The target is a PRC-barrel domain containing protein from unclassified Alphaproteobacteria.

Target sequence: MPSAKLRAATILHAFERAEAELVGKAVVLTDGKAGTVESVSLDELHGLRISIAGHDGKWPVSTIKLVQK

Starting antibody Fv, with heavy and light chains each numbered sequentially: VH: EVQLQQSGAELVRPGALVKLSCKASGFLITNMYIHWVKQRPEQGLEWIGRINPKNGNTIYDPKFQGKASITADTSSNTAYLQLSSLTSEDTAVYYCARSLLGIFPSGLNYWGQGTSVTVSS VL: DIQMTQSPASLSVSVGETVTITCRASENIDDDLAWYQQKQGKSPQLLVYAADILRDGVPSRFSGSGSGTQYSLKINSLQSEDFGNYYCQHAGDTPPATFGGGTKLEIK

All structures and binding effects described here are computed predictions, not measurements.

## Round 1: heavy 31 and 109

The replacements are heavy Asn31Ser and Asn109Tyr. Asn31 grazes target Ser41, and Asn109 hydrogen-bonds to target Glu16. The variant ranks about level with the starting design, which remains the template. Its pose is uncertain, so the fate of that hydrogen bond is unknown.

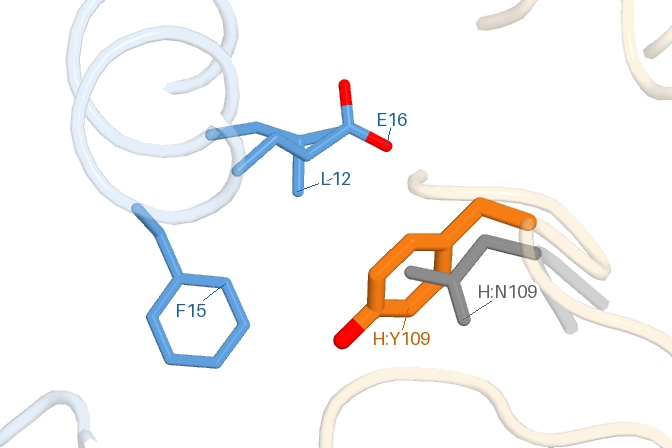
Heavy Asn109Tyr near target Leu12, Phe15 and Glu16, with the old side chain gray, the new one orange and target residues blue. These views use one predicted model apiece and draw its polar contacts as dashes; the text follows the consensus of the predictions, so the two can differ.

## Round 2: heavy 98 and 102, light 50 and 51

Heavy Arg98Lys and Gly102Ile accompany light Ala50Pro and Ala51Gly. Arg98 forms a salt bridge with target Glu19, while Gly102 has no stable contact. Ala50 hydrogen-bonds through its backbone to target Lys5, which Ala51 brushes.

Predicted affinity is lower, and the template stays. No reliable pose emerges, but lysine may not reproduce arginine's pairing geometry, and proline and glycine could reshape CDR-L2.

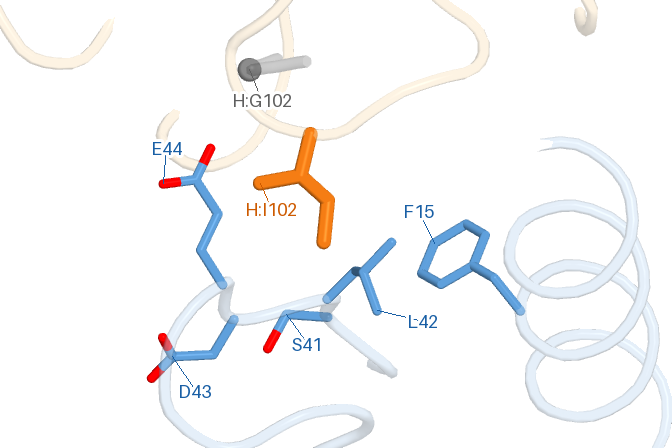
Heavy Gly102Ile, laid onto the earlier pose, near target Phe15, Leu42 and Glu44.

## Round 3: heavy 110, light 51

Heavy Tyr110Phe alters a residue skimming target Glu16 and Glu19, and light Ala51Tyr one skimming target Lys5. The two designs are comparable by the score, so neither replacement is kept.

Tyr51 rests against Lys5, but Phe110 makes no lasting contact. The heavy Asn109 hydrogen bond to Glu16 and the light Asp31 salt bridge to Lys5 disappear, perhaps cancelling the added packing.

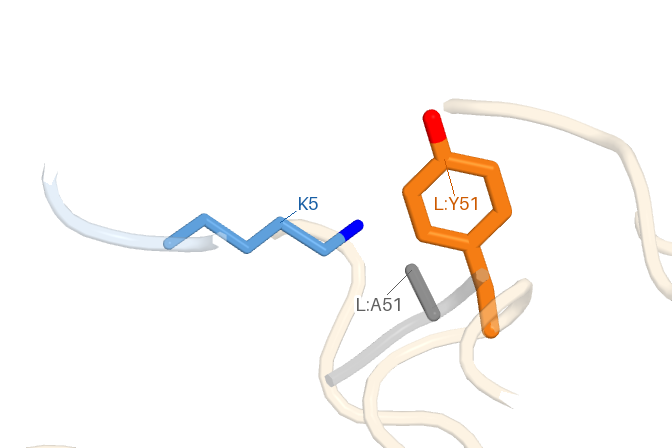
Light Ala51Tyr beside target Lys5.

## Round 4: heavy 28 and 100, light 53

This round combines heavy Leu28Asn and Leu100Phe with light Ile53Asn. Leu28 just reaches target Ser39, Leu100 sits against target Leu12 and Phe15, and Ile53 covers target Lys5 and Ala9.

The variant ranks lower and is dropped. Its placement is unresolved, though phenylalanine might crowd the helix and asparagine offers less nonpolar surface than isoleucine.

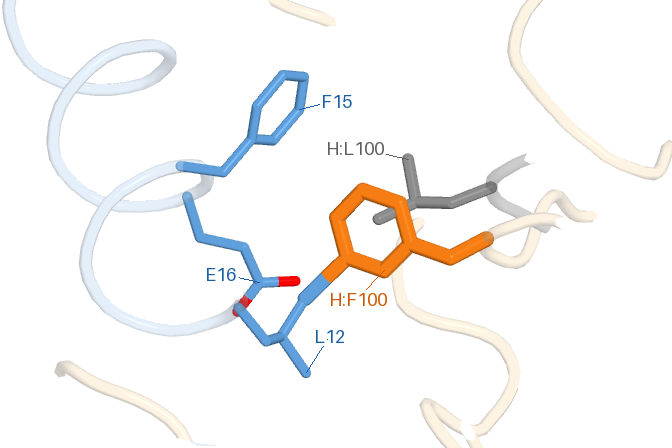
Heavy Leu100Phe near target Leu12, Phe15 and Glu16.

## Round 5: heavy 26 and 98, light 55

Heavy Gly26Ala and Arg98Met come with light Arg55Ser. Gly26 lies loosely by target Glu19, Val23, Glu38 and Ser39, while Arg98 and Arg55 pair with target Glu19 and Glu16, respectively.

The result is inferior by the score and is discarded. There is no dependable pose, but neither methionine nor serine can form a salt bridge, a plausible cost against this acidic stretch.

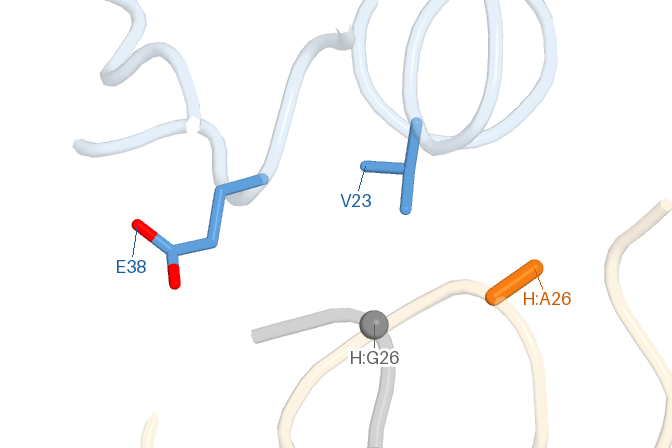
Heavy Gly26Ala near target Val23 and Glu38.

## Round 6: heavy 28 and 31, light 53

Heavy Leu28Thr and Asn31Asp change residues grazing target Ser39 and Ser41, and light Ile53Val shortens the side chain over target Lys5 and Ala9. Predicted affinity is essentially unchanged, and the template stands. The pose is too uncertain to separate tolerated changes from offsetting ones.

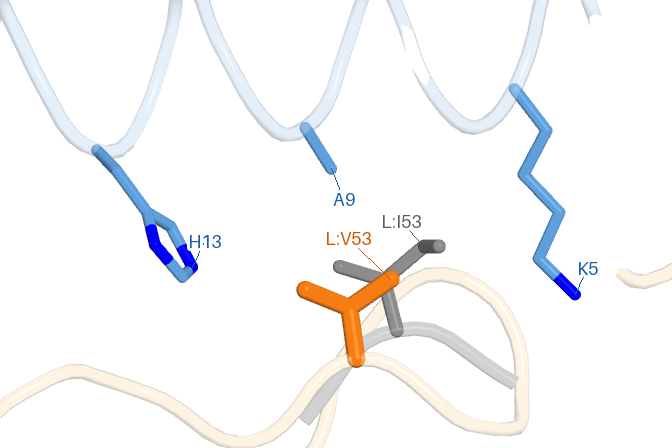
Light Ile53Val near target Lys5, Ala9 and His13.

## Round 7: heavy 28 and 105, light 52 and 54

Here heavy Leu28Phe and Pro105Leu join light Asp52Asn and Leu54Asn. Leu28 brushes target Ser39, and Pro105 has no stable partner. Asp52 forms a salt bridge with target Lys5, and the Leu54 backbone hydrogen-bonds to target His13.

The variant ranks about the same and is not adopted. Without a trustworthy pose, it is unclear why removing the Asp52 charge brings no net penalty.

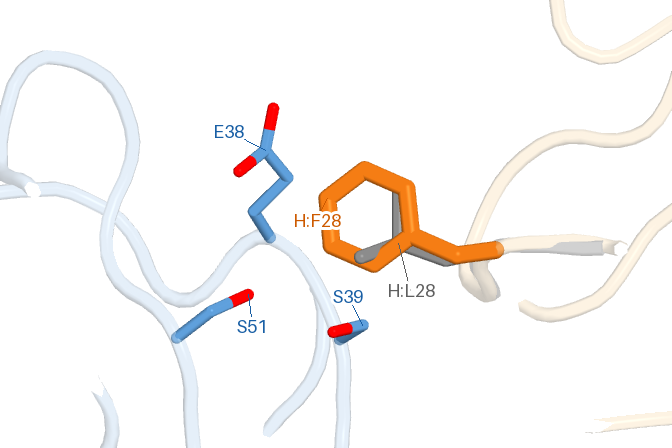
Heavy Leu28Phe near target Glu38, Ser39 and Ser51.

## Round 8: heavy 28, light 50 and 53

Heavy Leu28Asp is tested with light Ala50Met and Ile53Tyr. Leu28 skims target Ser39, Ala50 makes its backbone hydrogen bond to target Lys5, and Ile53 contacts target Lys5 and Ala9. The modelled interface improves, and this becomes the template.

Met50 keeps the backbone bond and spreads over target Lys5, Ala8 and Ala9. Tyr53 retains isoleucine's partners and Asp28 still only skims Ser39, while light Tyr49 loses its hydrogen bond to target His13. Small alanines leave room on a helix for larger nonpolar side chains, so fuller coverage is a likely reason, although no replacement is tested alone.

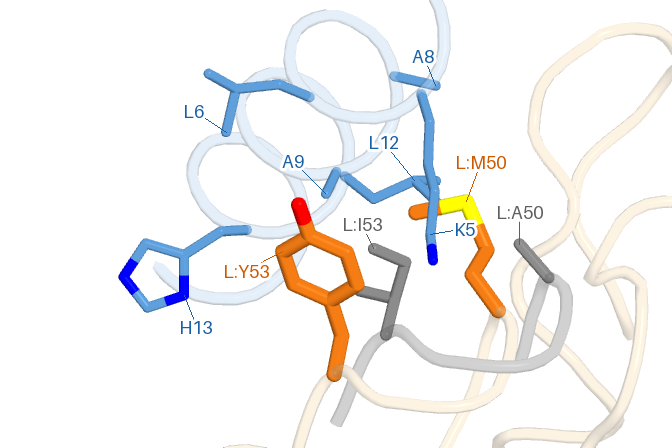
Light Ile53Tyr and Ala50Met near target Lys5, Ala8, Ala9 and Leu12.

## Round 9: heavy 26 and 31

Heavy Gly26Tyr and Asn31Asp both lie in CDR-H1. Gly26 has only glancing contacts with target Glu19, Val23, Glu38 and Ser39, as does Asn31 with target Ser41 and Lys58. Predicted affinity is higher, and both are carried forward.

Tyr26 leans on Val23 and Glu38. Asp31 nestles against Ser41, hydrogen-bonds to it and forms a salt bridge with Lys58, which heavy Asp28 now also engages. The ring and the charge pairs probably anchor the loop together. Asn31Asp brought no net gain in round 6, so its value may depend on its neighbours.

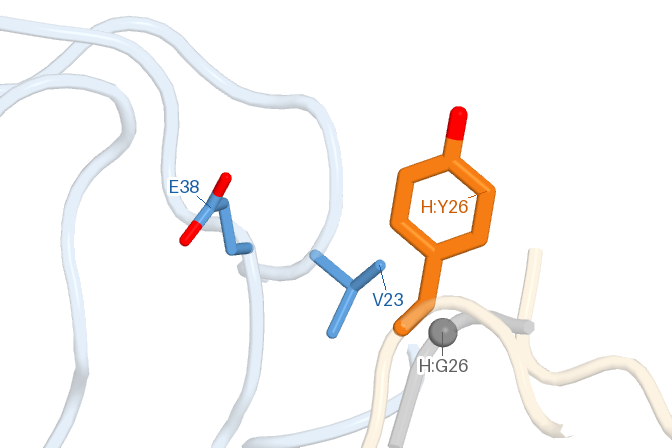
Heavy Gly26Tyr beside target Val23 and Glu38.

## Round 10: heavy 27 and 98, light 50

Heavy Phe27His and Arg98Phe accompany light Met50Tyr. Phe27 brushes target Glu19, Glu38 and Ser39, Arg98 pairs with Glu19, and Met50 covers target Lys5, Ala8 and Ala9.

The variant is far inferior by the score and is set aside. Its pose is unreliable, but phenylalanine cannot balance Glu19's charge, and a rigid tyrosine may fit less well than flexible methionine.

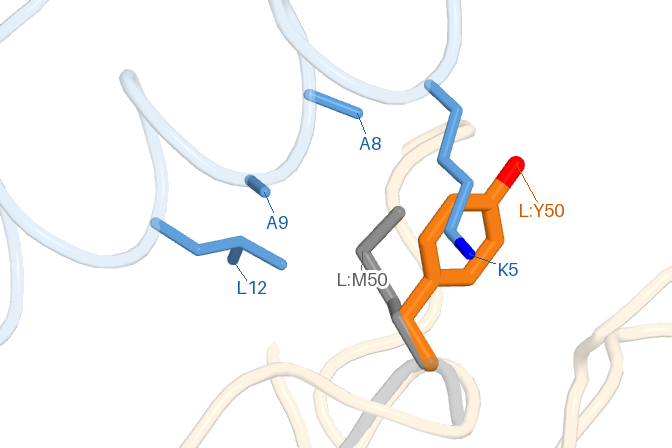
Light Met50Tyr, laid onto the earlier pose, near target Lys5, Ala8, Ala9 and Leu12.

## Round 11: heavy 102 and 103, light 97

The replacements are heavy Gly102Ala and Ile103Leu plus light Ala97Leu. Only Ile103 touches the target, lightly, at Ala8 and Glu44. The variant ranks higher and takes over as the template.

The contacts do not explain this: Leu103 has the same faint ones, Ala102 and Leu97 have none that persist, and heavy Phe104 loses its packing against Glu44. A change in loop shape or stiffness is one possibility.

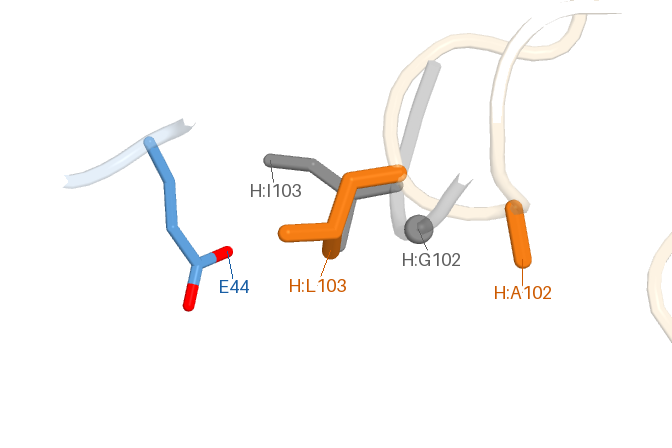
Heavy Ile103Leu and Gly102Ala near target Glu44.

## Round 12: heavy 27 and 31

Heavy Phe27Thr replaces a ring grazing target Glu19, Glu38 and Ser39, and heavy Asp31Gly removes the side chain engaging target Ser41 and Lys58. The modelled interface deteriorates sharply, so the template is retained.

Gly31 holds no contact, and Thr27 only skims Glu19 and Ser39. Heavy Val2 and Met32 also lose their contacts with target Glu19 and Phe15, respectively, suggesting that this whole region loosens.

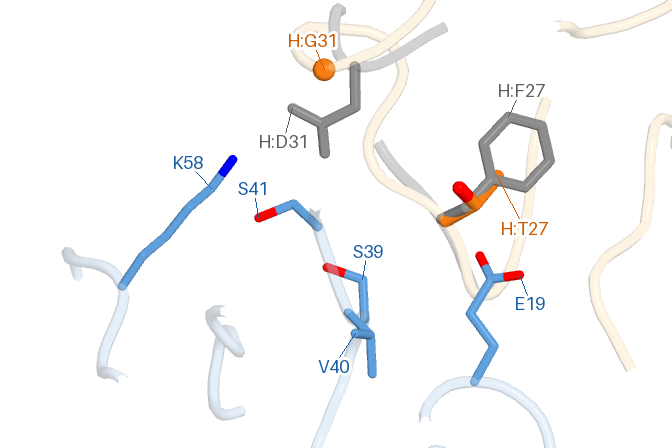
Heavy Asp31Gly and Phe27Thr near target Glu19, Ser39, Ser41 and Lys58.

## Round 13: heavy 98 and 104, light 31 and 49

Heavy Arg98Gln and Phe104Leu come with light Asp31Glu and Tyr49Ile. Arg98 pairs with target Glu19 and Asp31 with target Lys5. Phe104 lies against target Ile11 and Leu42, and Tyr49 against target Leu12.

Predicted affinity is much lower, and nothing is kept. The pose is indeterminate. Every variant replacing Arg98 has ranked lower, which hints that it matters, though other changes always came with it.

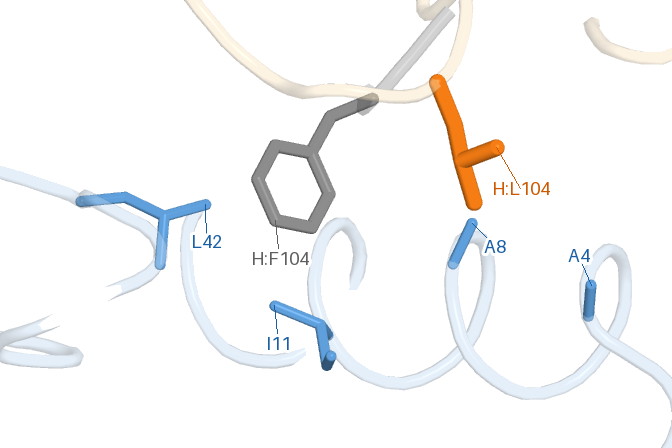
Heavy Phe104Leu, laid onto the earlier pose, near target Ala8, Ile11 and Leu42.

## Round 14: heavy 32, 104, 105 and 107

The heavy chain receives Met32Phe, Phe104Pro, Pro105Ser and Gly107Ile. Met32 contacts target Phe15, Phe104 covers target Ile11 and Leu42, Pro105 grazes target Leu12, and Gly107 has no stable partner. The variant is superior by the score and becomes the template.

Phe32 stays against Phe15, while Pro104 and Ser105 make no lasting contact. Ile107 settles on Leu12 as heavy Leu100 and Ser106 leave it. Heavy Ala102 now meets Leu42, and heavy Leu103 meets target Ala8 and Ile11. CDR-H3 seems to rearrange, covering the hydrophobic patch with different side chains.

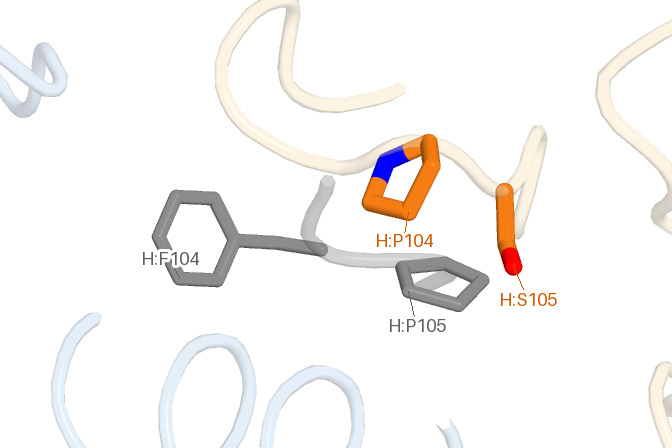
Heavy Phe104Pro and Pro105Ser, with the old binder laid onto the new pose and no target residue close enough to draw.

## Round 15: heavy 26, 33 and 103, light 50

Heavy Tyr26Gly, Tyr33Thr and Leu103Ser join light Met50Ala. Tyr26 rests on target Val23, and Tyr33 has no stable contact. Leu103 covers target Ala8, Ile11 and Leu12, and Met50 covers target Lys5, Ala8 and Ala9. The variant ranks far lower, leaving the template in place.

Gly26 and Ser103 make only faint contacts, Thr33 makes none, and Ala50 keeps just Lys5. Heavy Pro104 reaches Ala8, but light Asp56 loses its hydrogen bond to target His13. Lost nonpolar coverage is the likely cause.

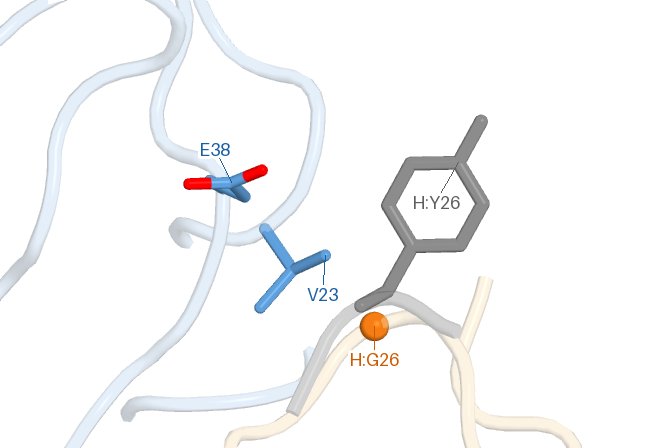
Heavy Tyr26Gly near target Val23 and Glu38.

## Round 16: light 49, 50, 52 and 53

The light chain receives Tyr49Asn, Met50Asn, Asp52Gly and Tyr53Asp. Tyr49, Met50 and Tyr53 together cover target Lys5, Ala8, Ala9 and Leu12, while Asp52 pairs with Lys5. The modelled interface deteriorates severely, and the template stays.

Both asparagines merely brush the helix, Gly52 loses contact, and light Asp31 also gives up its Lys5 salt bridge. Asp53 hydrogen-bonds to target His13, and a few contacts appear elsewhere, but these apparently cannot repay the lost packing and charge pairs.

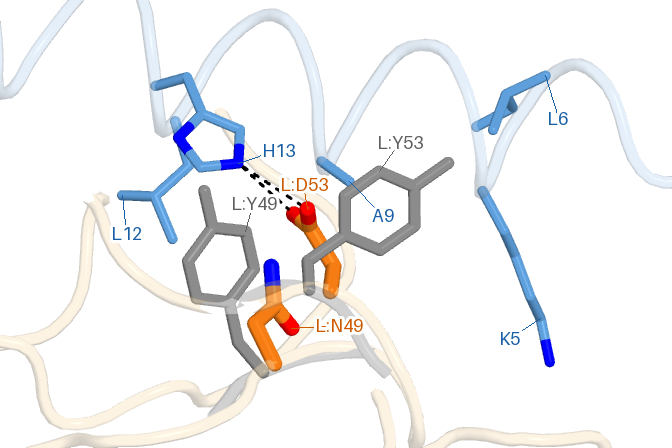
Light Tyr53Asp and Tyr49Asn near target Lys5, Ala9, Leu12 and His13.

## What the predictions favor

The best design comes from round 14 and includes the replacements from rounds 8, 9 and 11. It ranks far higher than the start, with a confidently predicted interface.

Final sequence: VH: EVQLQQSGAELVRPGALVKLSCKASYFDITDFYIHWVKQRPEQGLEWIGRINPKNGNTIYDPKFQGKASITADTSSNTAYLQLSSLTSEDTAVYYCARSLLALPSSILNYWGQGTSVTVSS VL: DIQMTQSPASLSVSVGETVTITCRASENIDDDLAWYQQKQGKSPQLLVYMADYLRDGVPSRFSGSGSGTQYSLKINSLQSEDFGNYYCQHAGDTPPLTFGGGTKLEIK

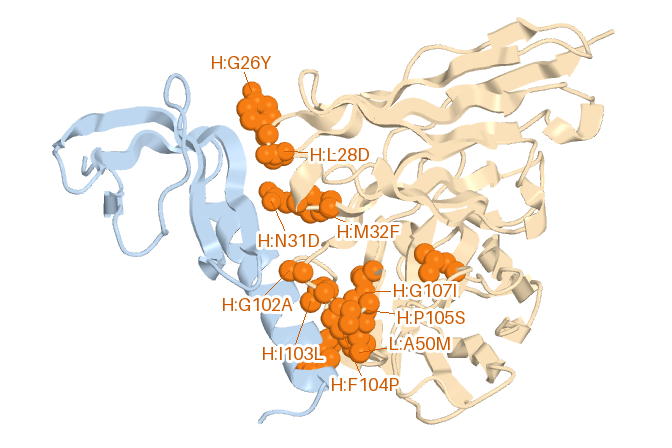
The final complex, with the target pale blue, the binder pale orange and side chains that differ from the start as orange spheres.

The predictions favor broad nonpolar coverage of the target helix. Light Tyr49, Met50 and Tyr53 cover its Lys5, Ala8, Ala9 and Leu12. Heavy Leu103 and Ile107 add aliphatic contacts across target Ala8, Ile11 and Leu12, while heavy Phe32 and Leu100 meet target Phe15. Further out, heavy Ala102 touches target Leu42 and heavy Tyr26 rests on target Val23.

Around this patch, they favor complementary charges. Light Asp31 and Asp52 pair with target Lys5, light Asp56 with target Arg17, and heavy Asp28 and Asp31 with target Lys58. Light Arg55 and heavy Arg98 answer target Glu16 and Glu19.

Because replacements came in groups, individual contributions remain inferences. The patterns to avoid are replacing heavy Arg98, stripping the side chains at heavy 27 and 31 together, and putting small or polar residues where large ones cover the helix.